Our target was membrane-bound lytic murein transglycosylase F, a bacterial enzyme that cuts the sugar chains of the cell wall.

Its sequence was: MNAADRWDSLIQYWAEKVWPGTDWHLIKCQIRQESAFNPEAVSSCGAVGLMQIMPATGQHLGVSREKLFDPETNIKAGIAYLKQQYERFPEIPDCRERLKFALASYNGGRGYLNRAIASARKEDAPWQTWEGVKRHLESDDCSVSGKHPDHRQIIAYVDNIWNDYARLSVPLRERVRAAEQDGVNGP

The site combined helices with glycine-containing loops and included several arginines. The starting design was a 69-residue minibinder that laid two helices across it.

Its starting sequence was: MSKHWTEEQVDAEFEARLEEFKAFVEDFEEVYESGGGDSDEELELILEDIAEAAEILFLAQEERREMRR

Here is the predicted structure of the unmutated complex.
């Protein structure tokens, strides 16, 4: 088993306990993007561990700074935090799109995301999809107190995770679909 | 403990949390000023965001204060 698979049991277990019904492979893709599976990772901004949790976020979730280095504690807290972001977007009806918004919010902050959605809504753009909202992240209309987060970093974060996840899912879905076709139509 | 955190990192987190808090306050003001009688539910959701952001901002400020000691 390679280093990328080292945490699979913990990811699967805590995804089921914290967020039943969530595909733990999405969380694994997020961990790859966040830390490359290094539980000792510390970003230039001070984010810690497998899911790159900022200390103040961790404390808000009931996790001390020191415990953020523990793989199990970090995974549990990170899934809880992503679930919280997901729950704050009830206006996005498609669960796949809502997951992309949750990922964007996890990385870039919910306030910035909310303003991008509002900008898209004002222009009658497709604001309930990630593709529709993405171009509004670039707009000066989304500035907060004269500041504008790095929209390219947020977009790359979400798109890299989702594309990685989609590549894992497509072979499985295609195999299931092909098996059903073969049972009816044959090769 | 601060073995993996610098003053610059603690300050950066505080600044990020301050921006998030400001974003929610601005969102509240916009909805309040432009909303009719039907904006109460939206305002209450933003107030929840403000409350959470304020708590996290307070925790980030505590880290800054402890770093100076």
């Amino acid at each position: 088993m390679n280093a990328a698979d080292r945490w699979d049991s913990l990811i699967q277990y805590w995804a089921e306990k914290v967020w039943p019904g969530t595909d733990w492979h999405l969380i694994k893709c997020q961990i790859r993007q966040e830390s490359a599976f290094n539980p000792e990772a510390v970003s230039s901004c001070g984010a810690v561990g497998l899911m790159q949790i900022m200390p103040a976020t961790g404390q808000h979730l009931g996790v001390s700074r020191e415990k953020l280095f523990d793989p199990e504690t970090n995974i549990k807290a990170g899934i809880a935090y992503l679930k919280q972001q997901y729950e704050r977007f009830p206006e996005i009806p498609d669960c796949r799109e809502r997951l992309k918004f949750a990922l964007a919010s996890y990385n870039g902050g919910r306030g910035y995301l909310n303003r991008a959605i509002a900008s898209a809504r004002k222009e009658d753009a497709p604001w309930q999809t990630w593709e529709g909202v993405k171009r509004h992240l670039e707009s000066d209309d989304c500035s907060v107190s004269g500041k504008h987060p790095d929209h390219r970093q947020i977009i790359a974060y979400v798109d890299n995770i989702w594309n990685d996840y989609a590549r894992l899912s497509v072979p499985l879905r295609e195999r299931v679909r092909a098996a059903e076709q073969d049972g009816v139509n044959g090769p | 403990m601060s073995k993996h955190w610098t003053e610059e990192q603690v300050d950066a987190e505080f600044e990020a949390r301050l921006e998030e808090f400001k974003a929610f306050v601005e969102d509240f003001e916009e909805v309040y000023e432009s909303g009719g009688g039907d904006s109460d539910e939206e305002l209450e959701l933003i107030l929840e965001d403000i409350a959470e952001a304020a708590e996290i901002l307070f925790l980030a400020q505590e880290e800054r204060r402890e770093m100076r000691r």

Every structure and outcome you will meet here was computed, and none was measured in an experiment. Each step mutated the current lead, meaning the best design up to that point.

We began with E20->N, in the binder's first helix, where the glutamate only grazed the target's R110 and G111. The calculation disfavored it, and the starting design stayed. With asparagine, the binder could not be placed reliably. So faint an original contact did little to explain this, though the lost charge or reach may have mattered.

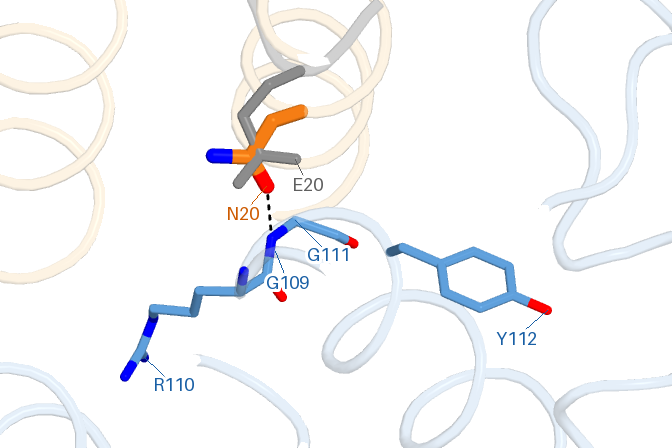
E20->N is shown with the old side chain in gray, the new one in orange, and target residues G109, R110, G111 and Y112 in blue. Throughout, dashed lines are the polar contacts of just the one model drawn; a bond that most other predictions lack is treated as absent in the text.

On the second helix, D49->Y replaced an aspartate that formed salt bridges with the target's R88 and R110 and rested against R110. This was predicted to be severely damaging, so D49 remained. No dependable pose emerged. A bulky, neutral ring was probably a poor substitute for a compact negative charge beside those arginines.

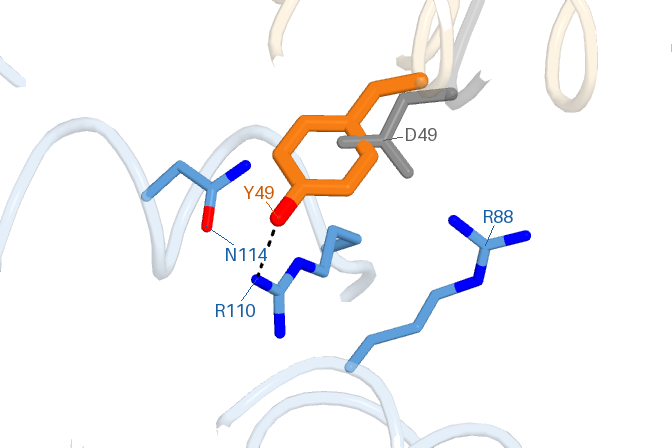
D49->Y is shown with target residues R88, R110 and N114.

Back on the first helix, E19->Q changed a glutamate that lay against the target's K147. The mutation was favored by the calculation and entered the current lead. Glutamine still touched K147. Elsewhere, binder A12 met target C45 and binder E30 formed a salt bridge with target R115, while binder R17 lost its hydrogen bond to target T57. Removing an acid beside a lysine is not an obvious gain, so the benefit may have come from a small shift of the whole helix.

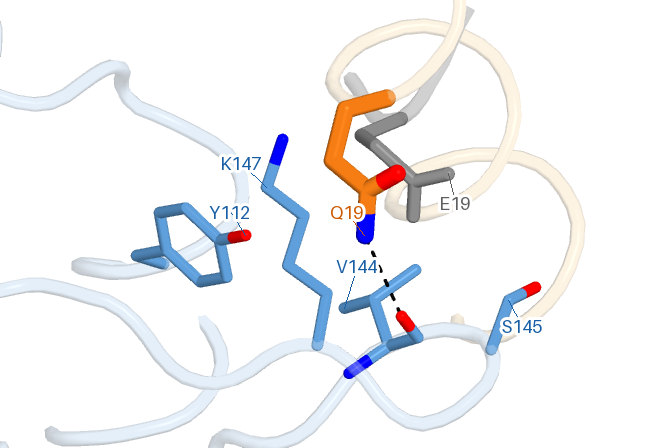
E19->Q appears with target residues Y112, V144, S145 and K147.

A turn further along, K22->V replaced a lysine that just brushed the target's loop at V144 and S145. It was disfavored, and we kept the lysine. Valine did settle against V144, but the recently gained contacts of binder A12 and E30 disappeared. Its branching close to the backbone, which suits helices poorly, may have disturbed the wider fit.

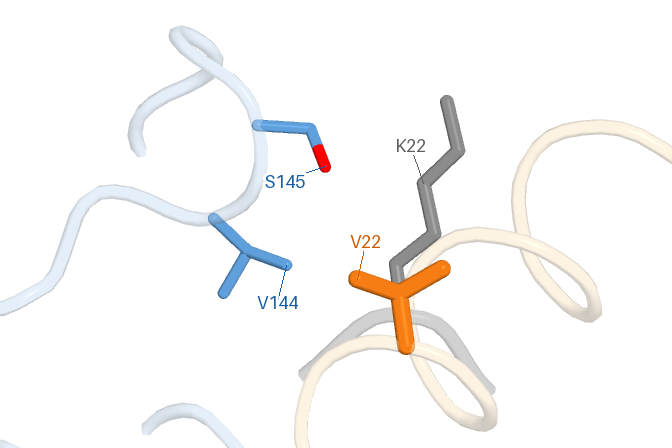
K22->V is drawn beside target residues V144 and S145.

The next step was E20->H. In the current lead, E20 now lay against the target's G109 and hydrogen bonded to the backbone of R110 and G111. Histidine was predicted to be highly damaging and was dropped. The variant had no trustworthy placement. R110 and G111 begin a target helix, where exposed backbone NH groups typically welcome a carboxylate, and a histidine ring probably could not fill that role.

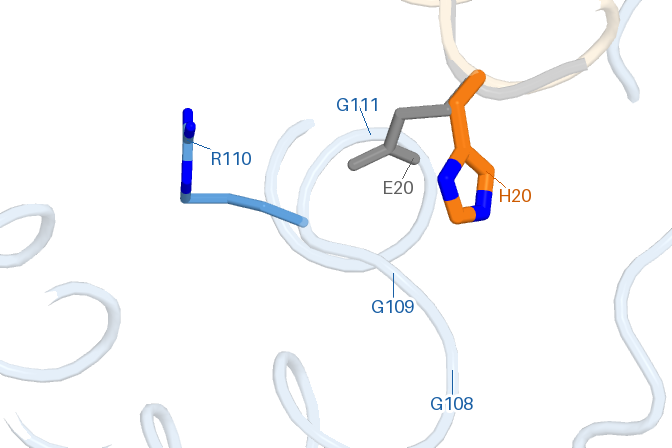
E20->H is overlaid on the earlier design's pose, with target residues G108, G109, R110 and G111.

With E13->D, we came to a first-helix glutamate that touched the target's M54, P55 and A56 and hydrogen bonded to the backbone of A56. The calculation disfavored the change, leaving E13 in place. Aspartate kept the hydrogen bond and the M54 contact but no longer packed against P55 or A56. Since the charge was the same, the extra carbon of glutamate seemed to matter for the fit.

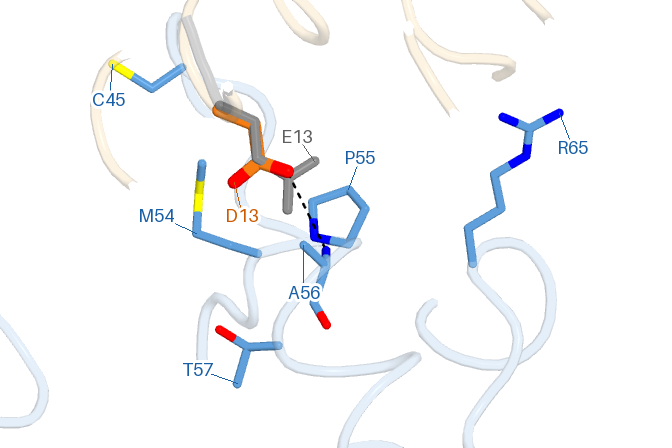
E13->D is shown among target residues C45, M54, P55, A56, T57 and R65.

Then came E55->Q, on the second helix, where the glutamate both leaned on and hydrogen bonded to the target's H60. It was predicted to be tolerated, with essentially no change, and the current lead stood. Glutamine gave up the packing but preserved the hydrogen bond, suggesting that a negative charge was dispensable here.

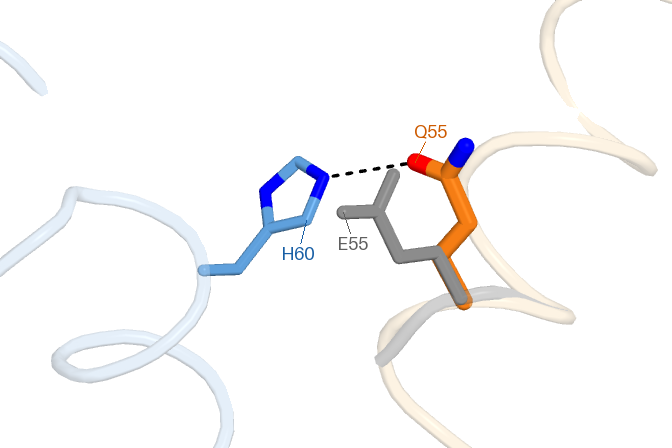
E55->Q appears beside target residue H60.

A16->F put an aromatic ring on the first helix, where alanine had made no consistent contact with the target. This was predicted to be advantageous, and F16 was carried forward. The ring reached the target's G108 and G109. Meanwhile, binder E13 gained a hydrogen bond to the backbone of target T57, and binder R17 recovered its bond to that threonine. Glycines leave the backbone exposed, so the ring plausibly covered a surface that alanine was too small to reach.

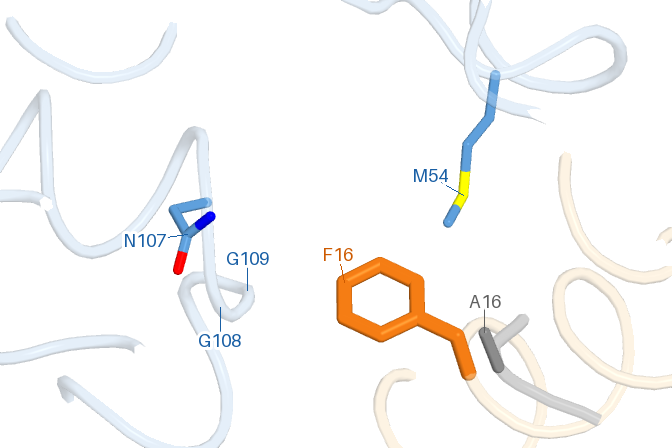
A16->F is drawn with target residues M54, N107, G108 and G109.

In this new background, E20->N came up again, with the glutamate resting on the target's G109 and bonded to the backbone of R110 and G111. This time it was strongly disfavored, and E20 stayed. Once more the binder's position was uncertain. Asparagine can accept hydrogen bonds, but it was probably too short, or without a charge too weak a partner, for this helix end.

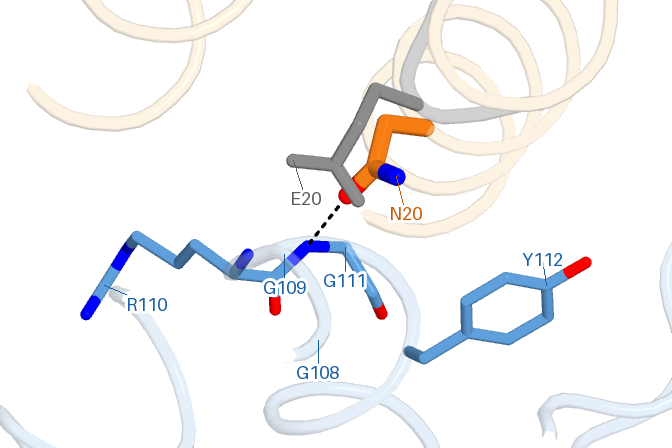
E20->N is shown with target residues G108 through Y112.

Near the start of the first helix, Q9->L replaced a glutamine that hydrogen bonded to the backbone of the target's S43 and touched C45 and G46. Leucine was predicted to be damaging and was not kept. It lay against target S44 and G46, without the hydrogen bond. Binder E52 gained a salt bridge to target R110, but binder E13 lost its bond to target T57, and binder F16 left target G109. Together, the losses may have outweighed the gain.

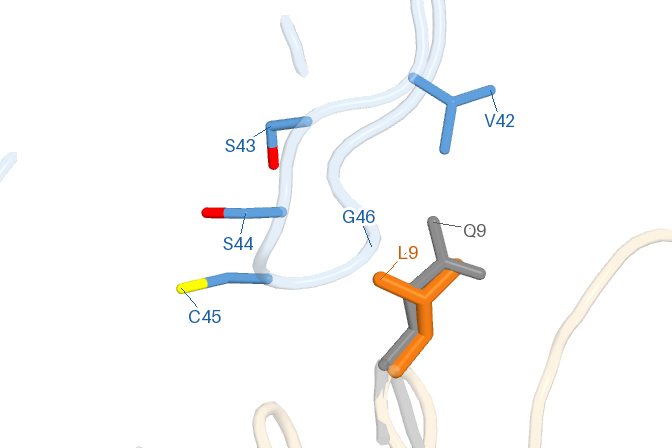
Q9->L appears with target residues V42, S43, S44, C45 and G46.

E20->R reversed the charge of the glutamate that sat against the target's G109 and bonded to the backbone of R110 and G111. The calculation heavily disfavored it, so the current lead was unchanged. No convincing arrangement of the complex was found. A long, positive side chain would likely be unwelcome both at the positive end of a helix and beside the target's own R110.

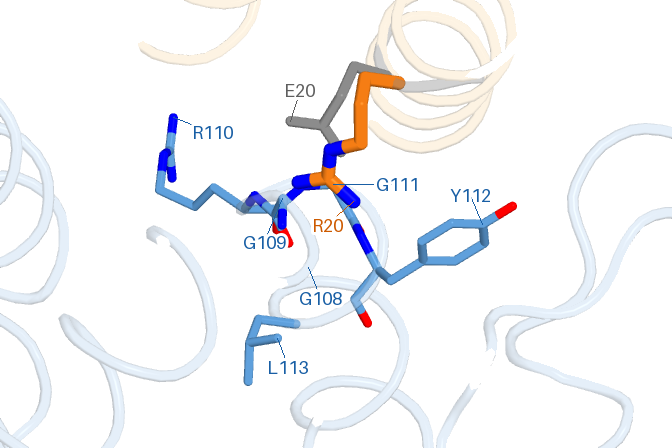
E20->R is superimposed on the earlier design's pose, with target residues G108 through L113.

Next, E13->L removed the glutamate that packed along the target's M54, P55 and A56 and now hydrogen bonded to the backbone of A56 and T57. The predicted damage was large, and we retained E13. The leucine variant could not be positioned with any certainty. Here too the glutamate sat near the start of a target helix, and leucine presumably failed because it offered packing with no way to satisfy that backbone.

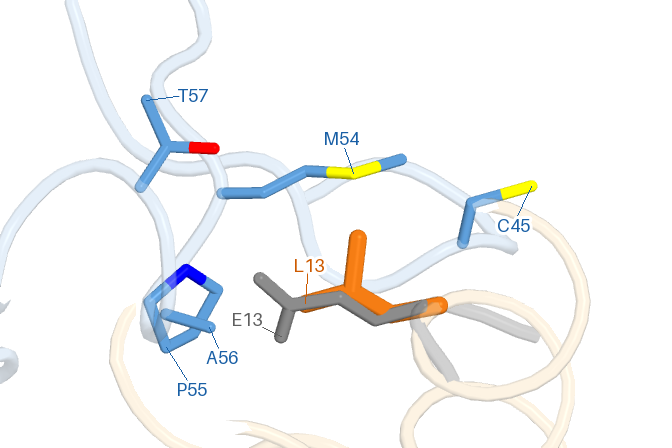
E13->L is overlaid on the earlier design's pose, with target residues C45, M54, P55, A56 and T57.

E20->L made the same exchange at the glutamate touching the target's G109 and bonded to the backbone of R110 and G111. It was sharply disfavored by the calculation and set aside. No reliable pose resulted. Like asparagine, histidine and arginine, leucine lacks a carboxylate, which pointed to that group as the likely requirement.

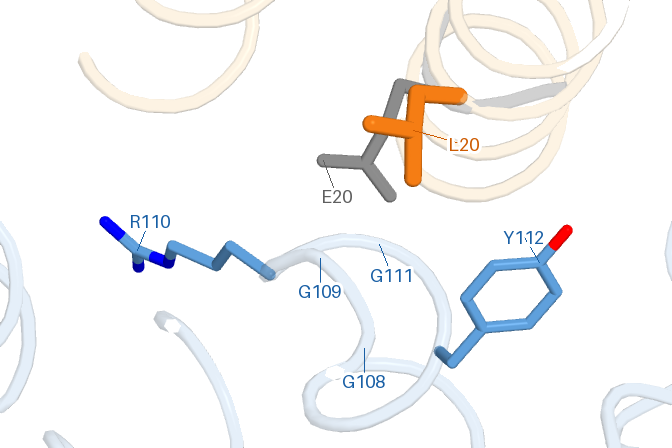
E20->L is drawn with target residues G108 through Y112.

Further along the first helix, D27->E lengthened an aspartate that formed a salt bridge with the target's R115. The calculation favored it, and E27 joined the current lead. The glutamate changed partners, lying against the target's N114 and hydrogen bonding to it. The added reach probably brought N114 into play, while binder E26 and E30 remained available to pair with R115.

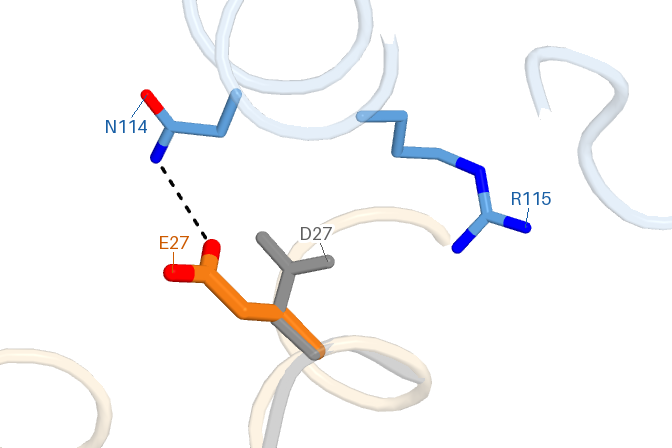
D27->E is shown with target residues N114 and R115.

On the second helix, L45->D replaced a leucine with no lasting contact to the target. The predicted effect was roughly neutral, and the leucine stayed. Aspartate found no steady partner either. Elsewhere, binder E26 gained a hydrogen bond to target S145, while binder K22 lost a contact it had by then made with target V144. An extra acid apparently offered little without a partner of its own.

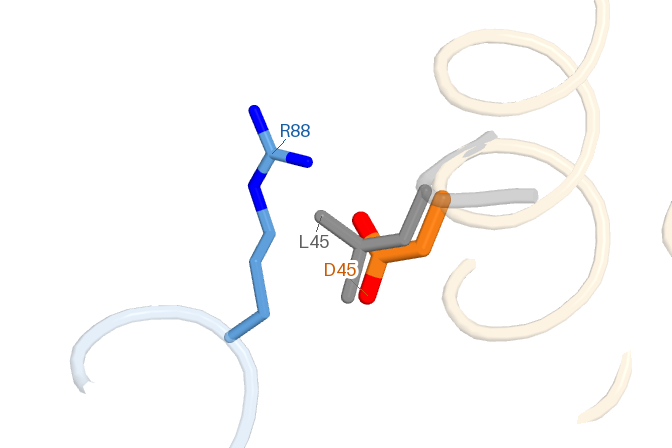
L45->D appears with target residue R88.

F24->L exchanged a first-helix ring that lay across the target's R110 and G111 for a smaller aliphatic group. This was predicted to be very damaging, so F24 was retained. Leucine touched G111 but not R110, and binder F16 lost target G109. New contacts from binder E20 to target R110 and from binder E55 to target H60 did not compensate. The broad aromatic face was probably needed to cover the arginine and glycine together.

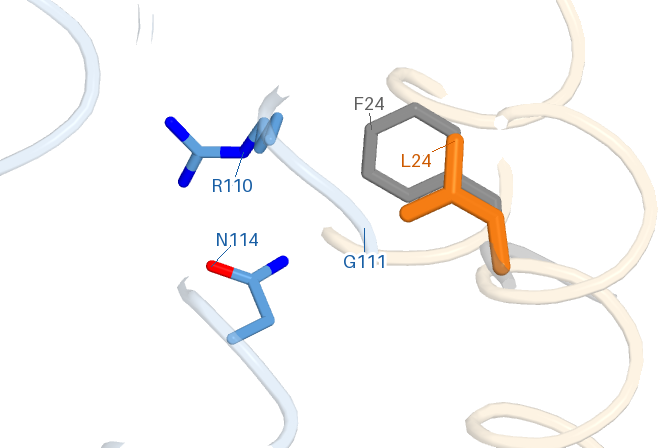
F24->L is drawn with target residues R110, G111 and N114.

Another step combined Q9->V, K22->L and E63->Y. On the first helix, Q9 had bonded to the backbone of the target's S43 and touched C45 and G46, and K22 had rested on the target's V144. On the second, E63 had formed a salt bridge with the target's R65. The combination was predicted to be advantageous, and all three mutations were adopted.

V9 only skimmed the target loop from S43 to G46, L22 kept the V144 contact, and Y63 spread over the target's P55, A56 and R65. Binder H4 gained contacts with target V42 and F69, and binder F16 traded target G109 for M54. Hydrogen bonds from binder E13 to target T57 and from binder R17 to target Y81 were lost. Broader nonpolar packing may have explained the gain, but no mutation was tested alone, so none could take the credit.

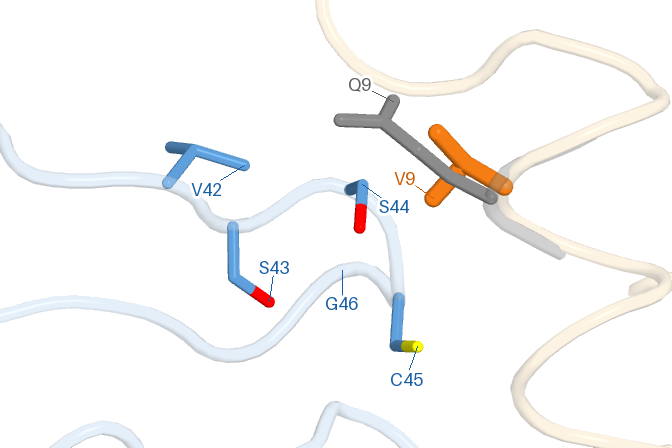
Q9->V is shown with target residues V42, S43, S44, C45 and G46.

That gave the best design overall, which the calculation strongly favored over the start and for which the interface was confidently predicted. It carried Q9->V, A16->F, E19->Q, K22->L, D27->E and E63->Y.

Its sequence was: MSKHWTEEVVDAEFEFRLQEFLAFVEEFEEVYESGGGDSDEELELILEDIAEAAEILFLAQEYRREMRR

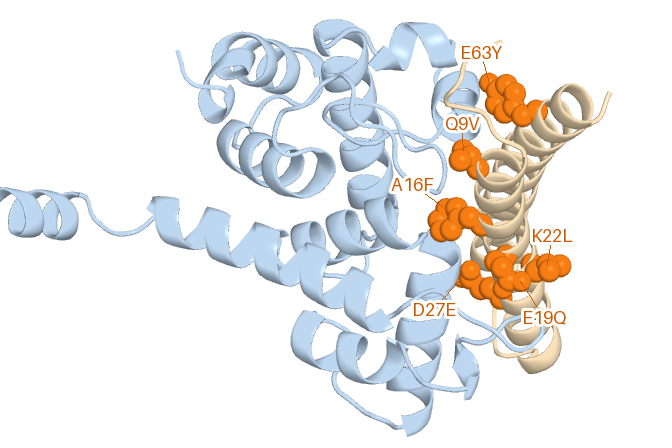
The whole final complex is shown with the target in pale blue, the binder in pale orange, and the side chains that differ from the start as orange spheres.

So what did this target want from a binder? Above all, the predictions favored glutamates at binder positions 13 and 20, each meeting the backbone near the start of a target helix, and an acid at 49, facing the target's R88 and R110. They favored aromatic rings at 16 and 24, against the target's glycine-rich stretch from G108 to G111. They also preferred a neutral glutamine at 19 and a glutamate at 27 long enough to reach the target's N114, with acids at 26 and 30 beside its R115.

Binder W5, I56 and L59 supplied further modelled packing, though they were never varied. Valine at 9, leucine at 22 and tyrosine at 63 were supported only as a set, while the changes at 45 and 55 made little difference. The predictions argued against leucine at 9 or valine at 22 as single changes, and against shortening E13. They argued most strongly against trading the ring at 24 for leucine, or giving up the carboxylate at 13, 20 or 49.